Target, the conjugal transfer protein TraJ from Enterobacteriaceae (possibly a single domain of it): MVIIDPIYITHLRKIFPEISEAKLEVLTLFVYGMARKNIATLKGVSVQAVSKSLRELCDIYGVSNHDGLKTIYAIRLDLHNHLDLCS

Starting binder, a 78-residue minibinder: SDNEEKEKELRSQIRIQEEVIKKLKKKLKKIEKKIEKAEGEDAEKLKKAEKFLKSMLDFALRILAFLVDQLAAIFEDD

Predicted structure:
Amino acid sequence: MVIIDPIYITHLRKIFPEISEAKLEVLTLFVYGMARKNIATLKGVSVQAVSKSLRELCDIYGVSNHDGLKTIYAIRLDLHNHLDLCS
Amino acid sequence: SDNEEKEKELRSQIRIQEEVIKKLKKKLKKIEKKIEKAEGEDAEKLKKAEKFLKSMLDFALRILAFLVDQLAAIFEDD
Repeated sequence: MVIIDPIYITHLRKIFPEISEAKLEVLTLFVYGMARKNIATLKGVSVQAVSKSLRELCDIYGVSNHDGLKTIYAIRLDLHNHLDLCS
Repeated sequence: SDNEEKEKELRSQIRIQEEVIKKLKKKLKKIEKKIEKAEGEDAEKLKKAEKFLKSMLDFALRILAFLVDQLAAIFEDD
């Protein structure tokens, strides 16, 4: 079951067009600070599958560690989702 | 000991979500005030931003609810 509503996921797909919705969910959960074990439990997958997804995301975005993913997410989200865009 | 570490980790994750929720609620209050003053296209743009912020808040609240349920499960094992 997708836990990110259609408004949020539609916006995220524009920001991160390179990856699937499944990877976007893992990325977003990780960025929000959820531990891999809890991400795995929430999504009904193994911890190894979560770790593989995070590793693939690092490869796609050219970062050496998972903290780099948080930085990329924050920067891209800030660039595409601004309250200033509406004023 | 295993339950103690799980509890500590869950409480840390919960604390993170509480901070995220607090920041999102502050942003929502600000945008709601701007919408009251805005008209036409400006109001529509602000309402779009509000919907996105509400989606982010809903996501954070669902994460929090999940983490609280996981913490309660540890407590209920006794």

The site on TraJ combines helical residues, including Tyr8, Leu29, Tyr32 and Asn38, with the loops that carry Asp5, Met34 and Ala35. The binder approaches it with two helices. From helix 1, Gln13 and Gln17 form hydrogen bonds with the target, while helix 2 presents a largely hydrophobic face made of Phe52, Met56, Phe59, Ile63 and Phe66.

All structures and binding outcomes here come from computational prediction, and none has been measured experimentally. Each variant is compared with the template, the best design up to that point.

## Variant 1: K6E/V20K

The double substitution K6E/V20K raises predicted affinity. Both positions lie on binder helix 1. Lys6 has no stable contact, whereas Glu6 grazes the target's Lys37, putting an opposite charge beside it. Lys20 rests against the target's Tyr32 as Val20 does, a reminder that lysine's hydrocarbon stem can cover an aromatic ring. Elsewhere, the binder's Ile31 and Met56 pick up the target's Leu85 and Leu77, respectively, and its Glu9 leaves Ala35. The gain cannot be assigned to either substitution, and both enter the template.

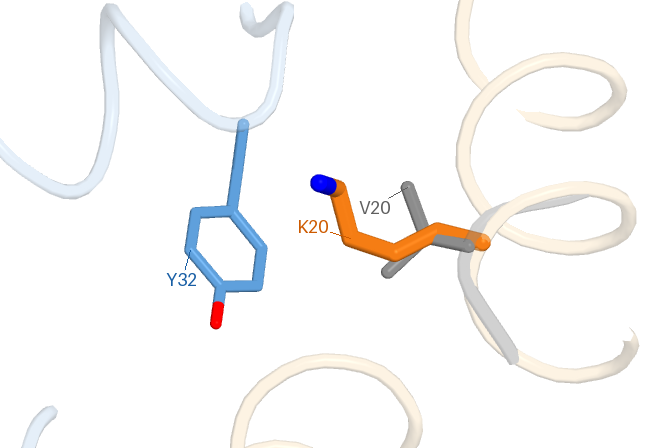
V20K is shown beside the target's Tyr32, with the old side chain in gray, the new one in orange and target residues in blue. Only one of the repeated predictions is pictured each time, with dashes for its possible hydrogen bonds; the discussion ignores those that don't recur across predictions.

## Variant 2: Q13I

With Q13I, predicted affinity is far lower. In the template, Gln13 of helix 1 lies against the target's Met34 and Ala35 and hydrogen-bonds to both Asn38 and the backbone of Ala35. The variant cannot be placed reliably on the target. Isoleucine has no polar group, so the likely cause is the loss of those hydrogen bonds. Gln13 stays.

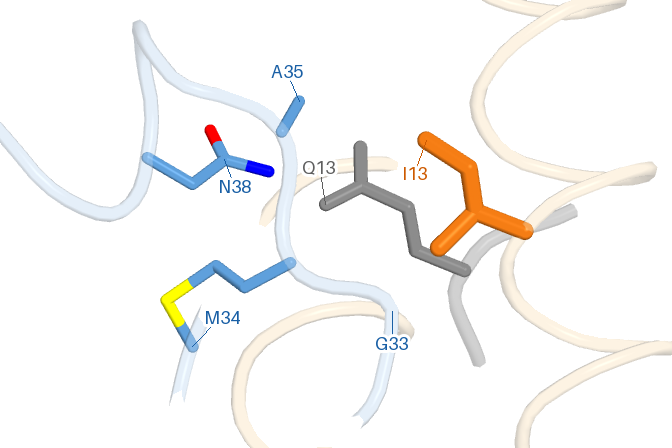
Q13I is shown with the target's Gly33, Met34, Ala35 and Asn38.

## Variant 3: L53N

L53N leaves predicted affinity essentially unchanged. Leu53, on helix 2, only brushes the target's Leu85, and the polar Asn53 has no lasting partner. The contacts from the binder's Ile31 to Leu85 and from its Met56 to Leu77 also disappear, which suggests that they contribute little. The template keeps Leu53.

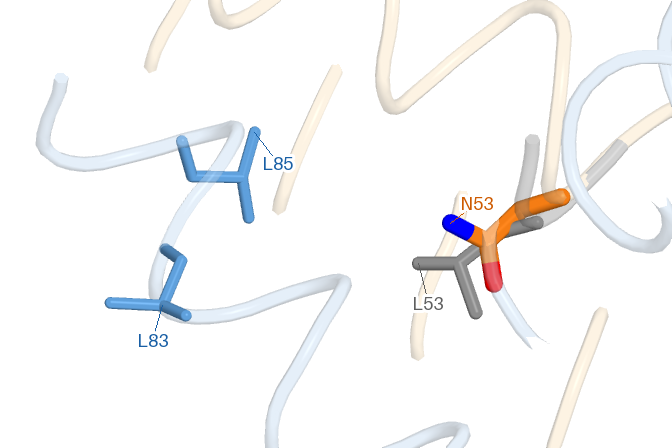
L53N is shown near the target's Leu83 and Leu85.

## Variant 4: M56Q/I63A

Predicted affinity is about the same with M56Q/I63A. On helix 2, Met56 touches the target's Tyr8 and Leu77, and Gln56 retains only Tyr8. Ile63 sits against the target's Leu29, Tyr32 and Met34, whereas the small Ala63 just grazes Val2 and Met34. The binder also loses its Ile31 contact and the hydrogen bond from Ser55 to the target's Asp5.

In exchange, the binder's Phe52 reaches His80 and its Leu67 reaches Met34. These new contacts may offset the losses, though the two substitutions cannot be judged separately. Neither is carried forward.

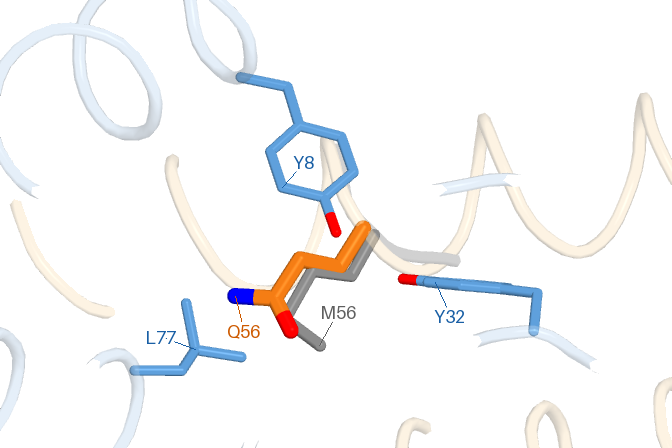
M56Q is shown among the target's Tyr8, Tyr32 and Leu77.

## Variant 5: K30E

K30E makes no appreciable difference to predicted affinity. Neither lysine nor glutamate at this helix 1 position holds a contact with TraJ, so the charge reversal probably goes unfelt at the interface. Elsewhere, the binder's Arg62 meets the target's Ile3, and its Ile31 parts from Leu85. Lys30 remains.

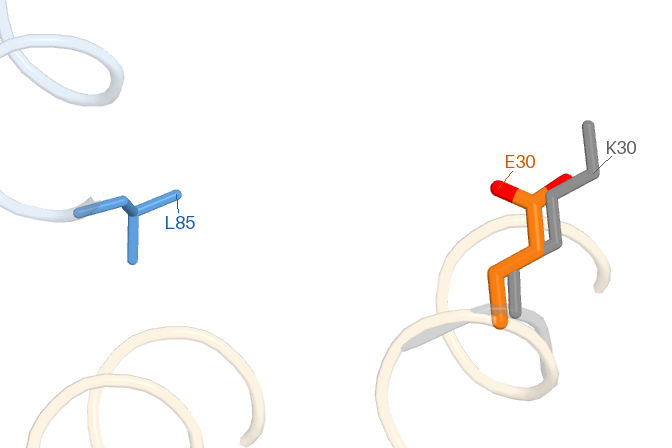
K30E is shown with the target's Leu85.

## Variant 6: E6L/K30E

Combining E6L with K30E lowers predicted affinity sharply. In the template, Glu6 lightly touches the target's Lys37 and Lys30 has no regular partner, while the variant has no dependable binding geometry. Because K30E alone is neutral, suspicion falls on Leu6 or on the combination. Position 6 accommodates both lysine and glutamate, so it may prefer a polar side chain, but its slight contact does not explain so large a drop. Both substitutions are discarded.

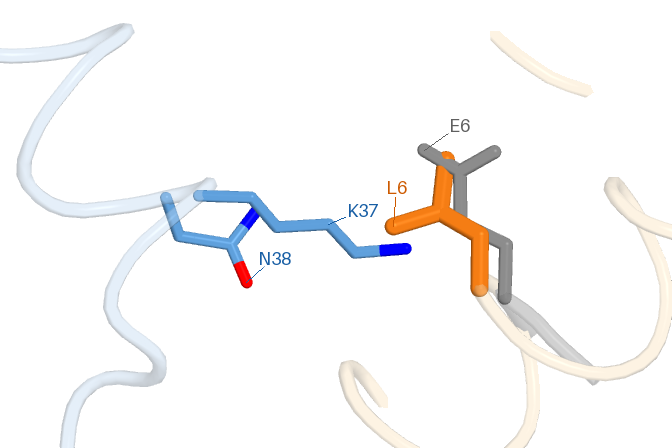
E6L, laid onto the template's pose, is shown with the target's Lys37 and Asn38.

## Variant 7: K27S/M56L

For K27S/M56L, predicted affinity is much lower. Lys27 on helix 1 has no persistent contact, Met56 on helix 2 lies against the target's Tyr8 and Leu77, and the variant yields no trustworthy complex. Branched leucine might fit poorly in a space that accepts unbranched methionine and, in variant 4, glutamine. Alternatively, serine might weaken helix 1. Neither substitution is tested alone, so the cause stays open, and the template is retained.

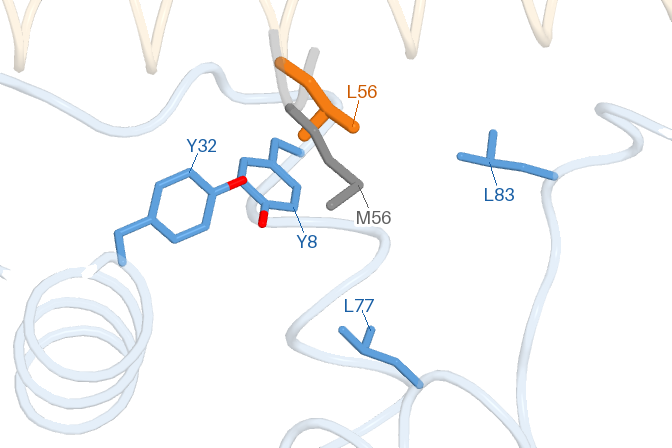
M56L is shown with the target's Tyr8, Tyr32, Leu77 and Leu83.

## Variant 8: I63L

I63L gives a higher predicted affinity. Leu63 occupies the same hydrophobic patch as Ile63, formed by the target's Leu29, Tyr32 and Met34. One turn along helix 2, Leu67 now reaches Met34 too, while the binder loses a salt bridge from Glu9 to Lys37 and the contact from Met56 to Leu77.

Leucine branches farther from the backbone than isoleucine and suits a helix better, so it may seat this stretch more comfortably. Since alanine is tolerated here in variant 4, fit seems a likelier explanation than bulk. Leu63 joins the template.

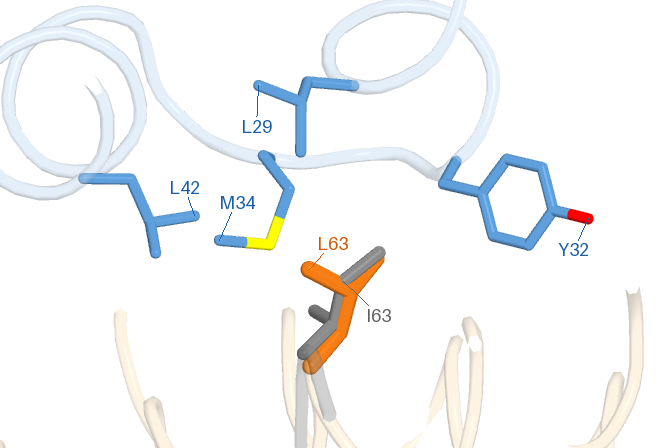
I63L is shown against the target's Leu29, Tyr32, Met34 and Leu42.

## Variant 9: A49I

Predicted affinity holds steady with A49I. Alanine and isoleucine at this helix 2 position both touch Leu85, in the loop near the target's C-terminus. The larger side chain finds no new partner, and extra hydrophobic bulk alone appears to add little. The substitution is not kept.

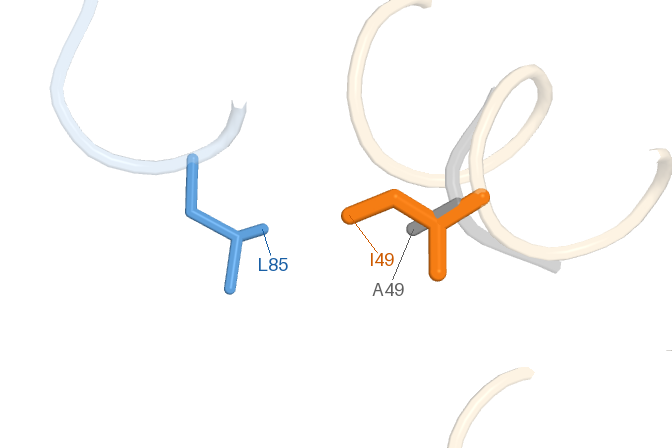
A49I is shown beside the target's Leu85.

## Variant 10: F59W

F59W produces a steep fall in predicted affinity. Phe59, in the middle of helix 2's binding face, is surrounded by the target's Ile3, Ile4, Tyr8, Thr28, Leu29 and Tyr32. With tryptophan, no reliable binding mode emerges. The pocket probably fits a phenyl ring closely and lacks room for the larger indole. The template keeps Phe59.

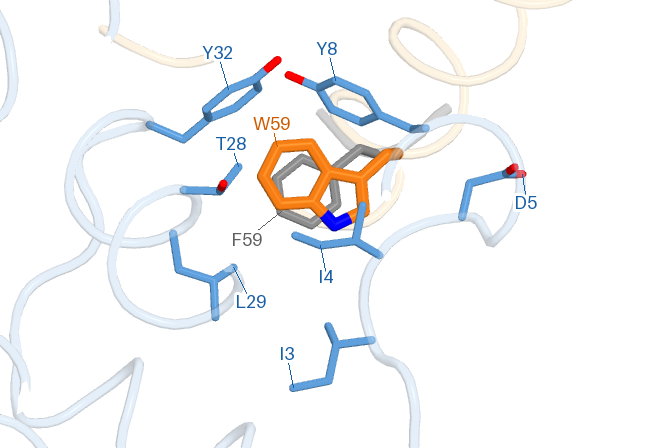
F59W is shown among the target's Ile3, Ile4, Asp5, Tyr8, Thr28, Leu29 and Tyr32.

## Variant 11: E9Q

E9Q has little effect on predicted affinity. Glu9 on helix 1 rests against the target's Ala35 in this template, and the uncharged Gln9 makes no consistent contact. The glutamate's contacts with Ala35 and Lys37 come and go between designs, as might be expected of a mobile residue at the rim. Glu9 is retained.

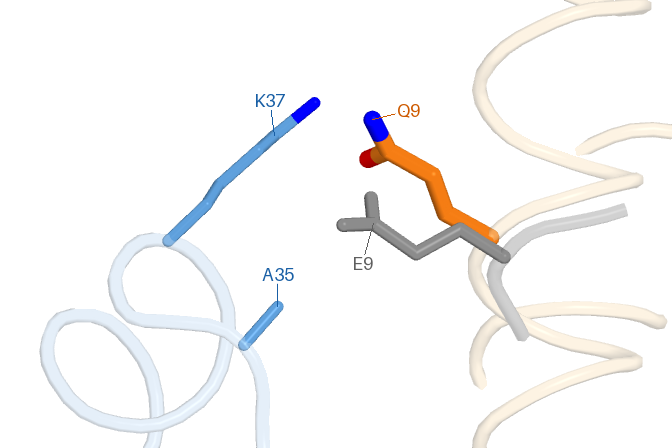
E9Q is shown near the target's Ala35 and Lys37.

## Variant 12: K45Q

With K45Q, predicted affinity is comparable to the template's. Lys45 on helix 2 skims the target's terminal Ser87, and Gln45 instead skims Asp84 and Leu85. One glancing contact replaces another, and the positive charge seems dispensable. The template does not change.

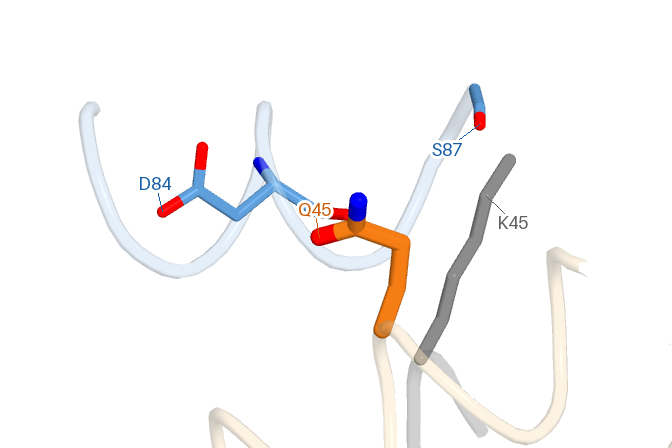
K45Q is shown with the target's Asp84 and Ser87.

## Variant 13: D58R

Predicted affinity rises with D58R. Asp58 on helix 2 sits close to the target's Asp5, placing two negative charges together. Arg58 lies against Asp5 and forms a salt bridge with it. The binder's Ser55 also settles against Asp5 and Ile7, although its Phe52 loses the target's Leu77. The gain most plausibly comes from turning a repulsion into an attraction. The contrast with K30E is instructive, because this charge reversal has a partner directly across the interface. Arg58 is carried forward.

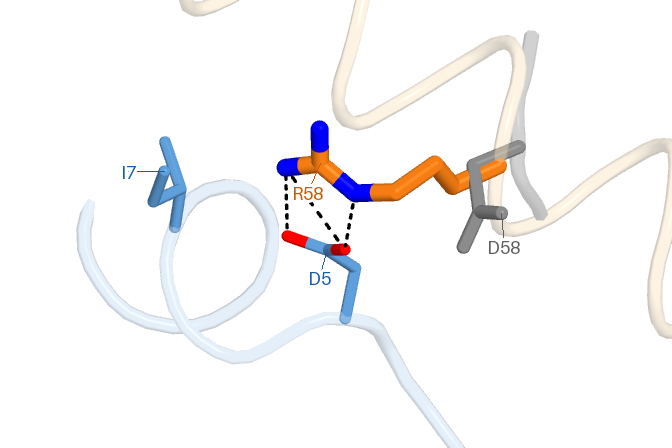
D58R is shown with the target's Asp5 and Ile7.

## Variant 14: A49R

A49R yields a higher predicted affinity. In the current template, Ala49 makes only marginal contact with the target's Leu85, whereas Arg49 lies firmly against it. Isoleucine also touches Leu85 without benefit in an earlier template, so that contact is an incomplete explanation. Arginine's reach, or its charge near the target's acidic C-terminal end, may help, but no salt bridge is seen. This variant becomes the template.

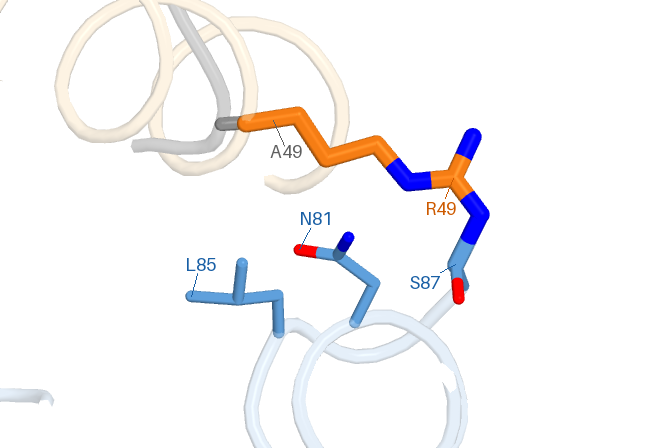
A49R is shown with the target's Asn81, Leu85 and Ser87.

## Variant 15: Q13R

Under Q13R, predicted affinity is far lower. The template's Gln13 is held by hydrogen bonds to the target's Ala35 backbone and Asn38, while the arginine variant has no credible docked structure. Polarity alone is evidently not enough here. Arginine is longer and charged, and it can only donate hydrogen bonds, so it probably cannot reproduce the geometry of an amide that both donates and accepts. It is not adopted.

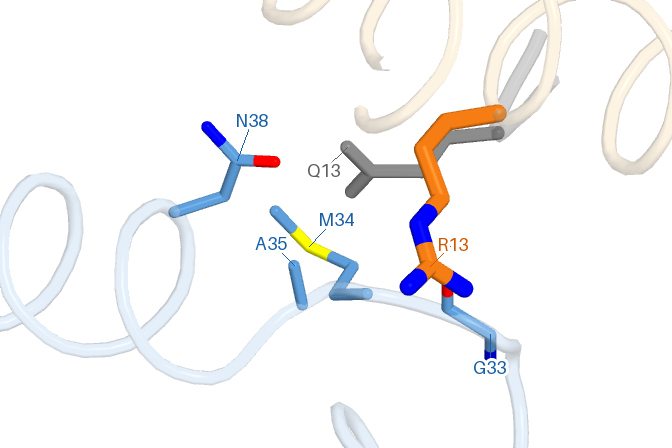
Q13R is shown with the target's Gly33, Met34, Ala35 and Asn38.

## Variant 16: Q17L

Q17L leaves predicted affinity about where it is. Gln17, one turn beyond Gln13 on helix 1, hydrogen-bonds to the backbone of the target's Tyr32, and Leu17 merely brushes that residue. The binder's Ala60 gains contact with Tyr32 as its Leu67 loses Met34. This hydrogen bond appears replaceable, which shows that neighboring glutamines can differ greatly in importance. The template keeps Gln17.

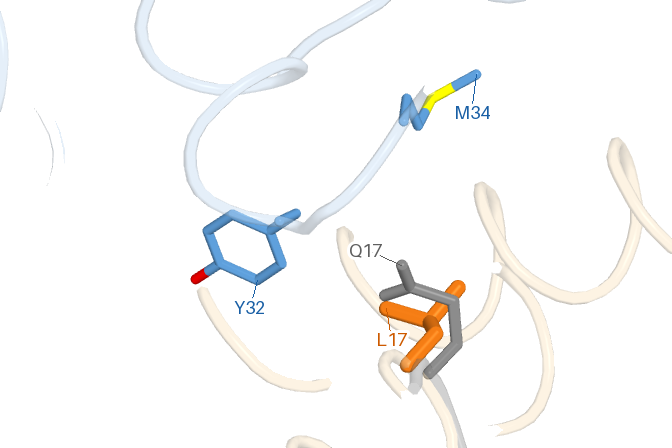
Q17L is shown near the target's Tyr32 and Met34.

## Variant 17: K48R

No clear change in predicted affinity follows K48R. Lys48 on helix 2 grazes the target's Leu85, and Arg48 forms a hydrogen bond to the backbone of Ser87. A bond to a chain end, probably mobile and exposed to water, may be worth little more than the solvation it displaces. Lys48 stays.

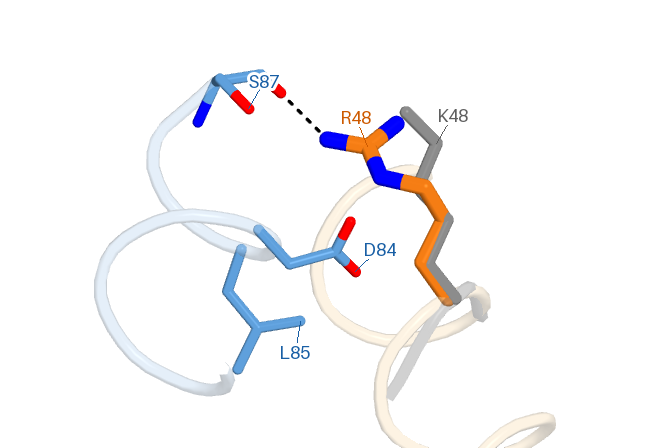
K48R is shown with the target's Asp84, Leu85 and Ser87.

## Variant 18: Q13N

Q13N lowers predicted affinity. Asparagine keeps the amide of Gln13 but is shorter by one methylene group. It still touches the target's Met34, but it hydrogen-bonds to the backbone of Gly33 and gives up Ala35 and Asn38. The penalty is smaller than with isoleucine or arginine, suggesting that the amide preserves part of the interaction and that glutamine's length completes it. Gln13 remains in the template.

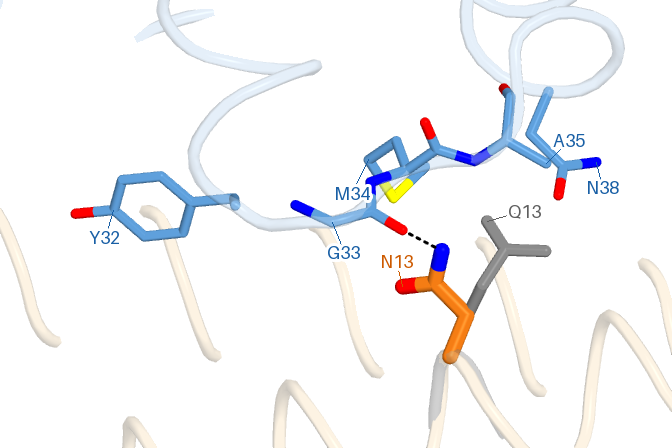
Q13N is shown with the target's Tyr32, Gly33, Met34, Ala35 and Asn38.

## Variant 19: K30A

Predicted affinity is effectively the same with K30A. Like lysine and glutamate, alanine at this helix 1 position stays clear of TraJ. Removing the charge matters no more than reversing it, as expected outside the interface. The substitution is not carried forward.

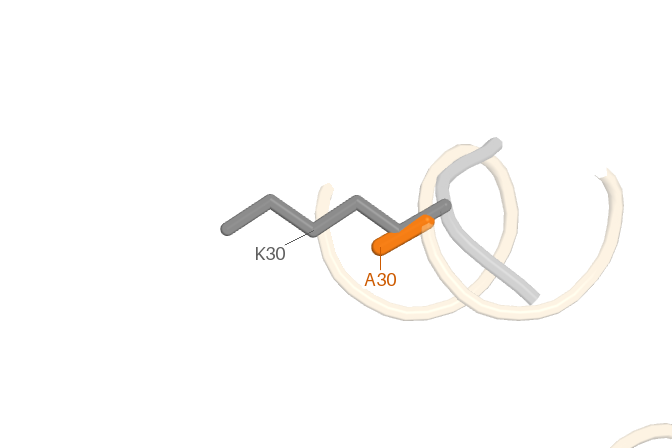
K30A is shown with no target residue close enough to be drawn.

## What TraJ asks of a binder

The best design is variant 14, which carries K6E/V20K/A49R/D58R/I63L. Its predicted affinity is far higher than that of the starting binder, and its interface is modelled with confidence.

Final sequence: SDNEEEEKELRSQIRIQEEKIKKLKKKLKKIEKKIEKAEGEDAEKLKKREKFLKSMLRFALRLLAFLVDQLAAIFEDD

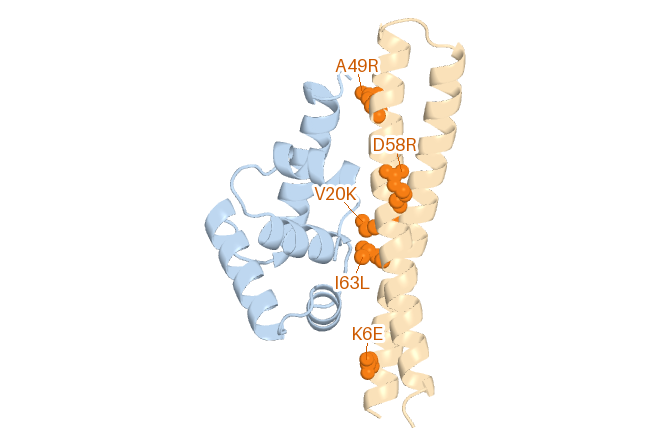
The whole final complex is shown with the target in pale blue, the binder in pale orange and the side chains that differ from the start as orange spheres.

The predictions favor a binder built on two anchors. One is a glutamine at position 13, with the length and amide needed to hydrogen-bond to the target's Asn38 and Ala35 backbone. The other is a phenylalanine at position 59, in the pocket lined by the target's Ile3, Ile4, Tyr8, Thr28, Leu29 and Tyr32. The binder's Phe52 and Phe66 extend this hydrophobic face, although neither is tested by substitution.

Around the anchors, the predictions favor leucine at position 63 against the target's Leu29, Tyr32 and Met34, arginine at 58 opposite Asp5, and arginine at 49 beside Leu85. Glu6 and Lys20 are favored as a pair. Binder positions 9, 17, 30, 45, 48 and 53 tolerate the substitutions tried, without gain.

The predictions disfavor isoleucine, arginine or asparagine at position 13, tryptophan at 59, and aspartate at 58 facing the target's Asp5. Leucine at position 6 and the K27S/M56L pair are also best avoided, though the reasons are less certain.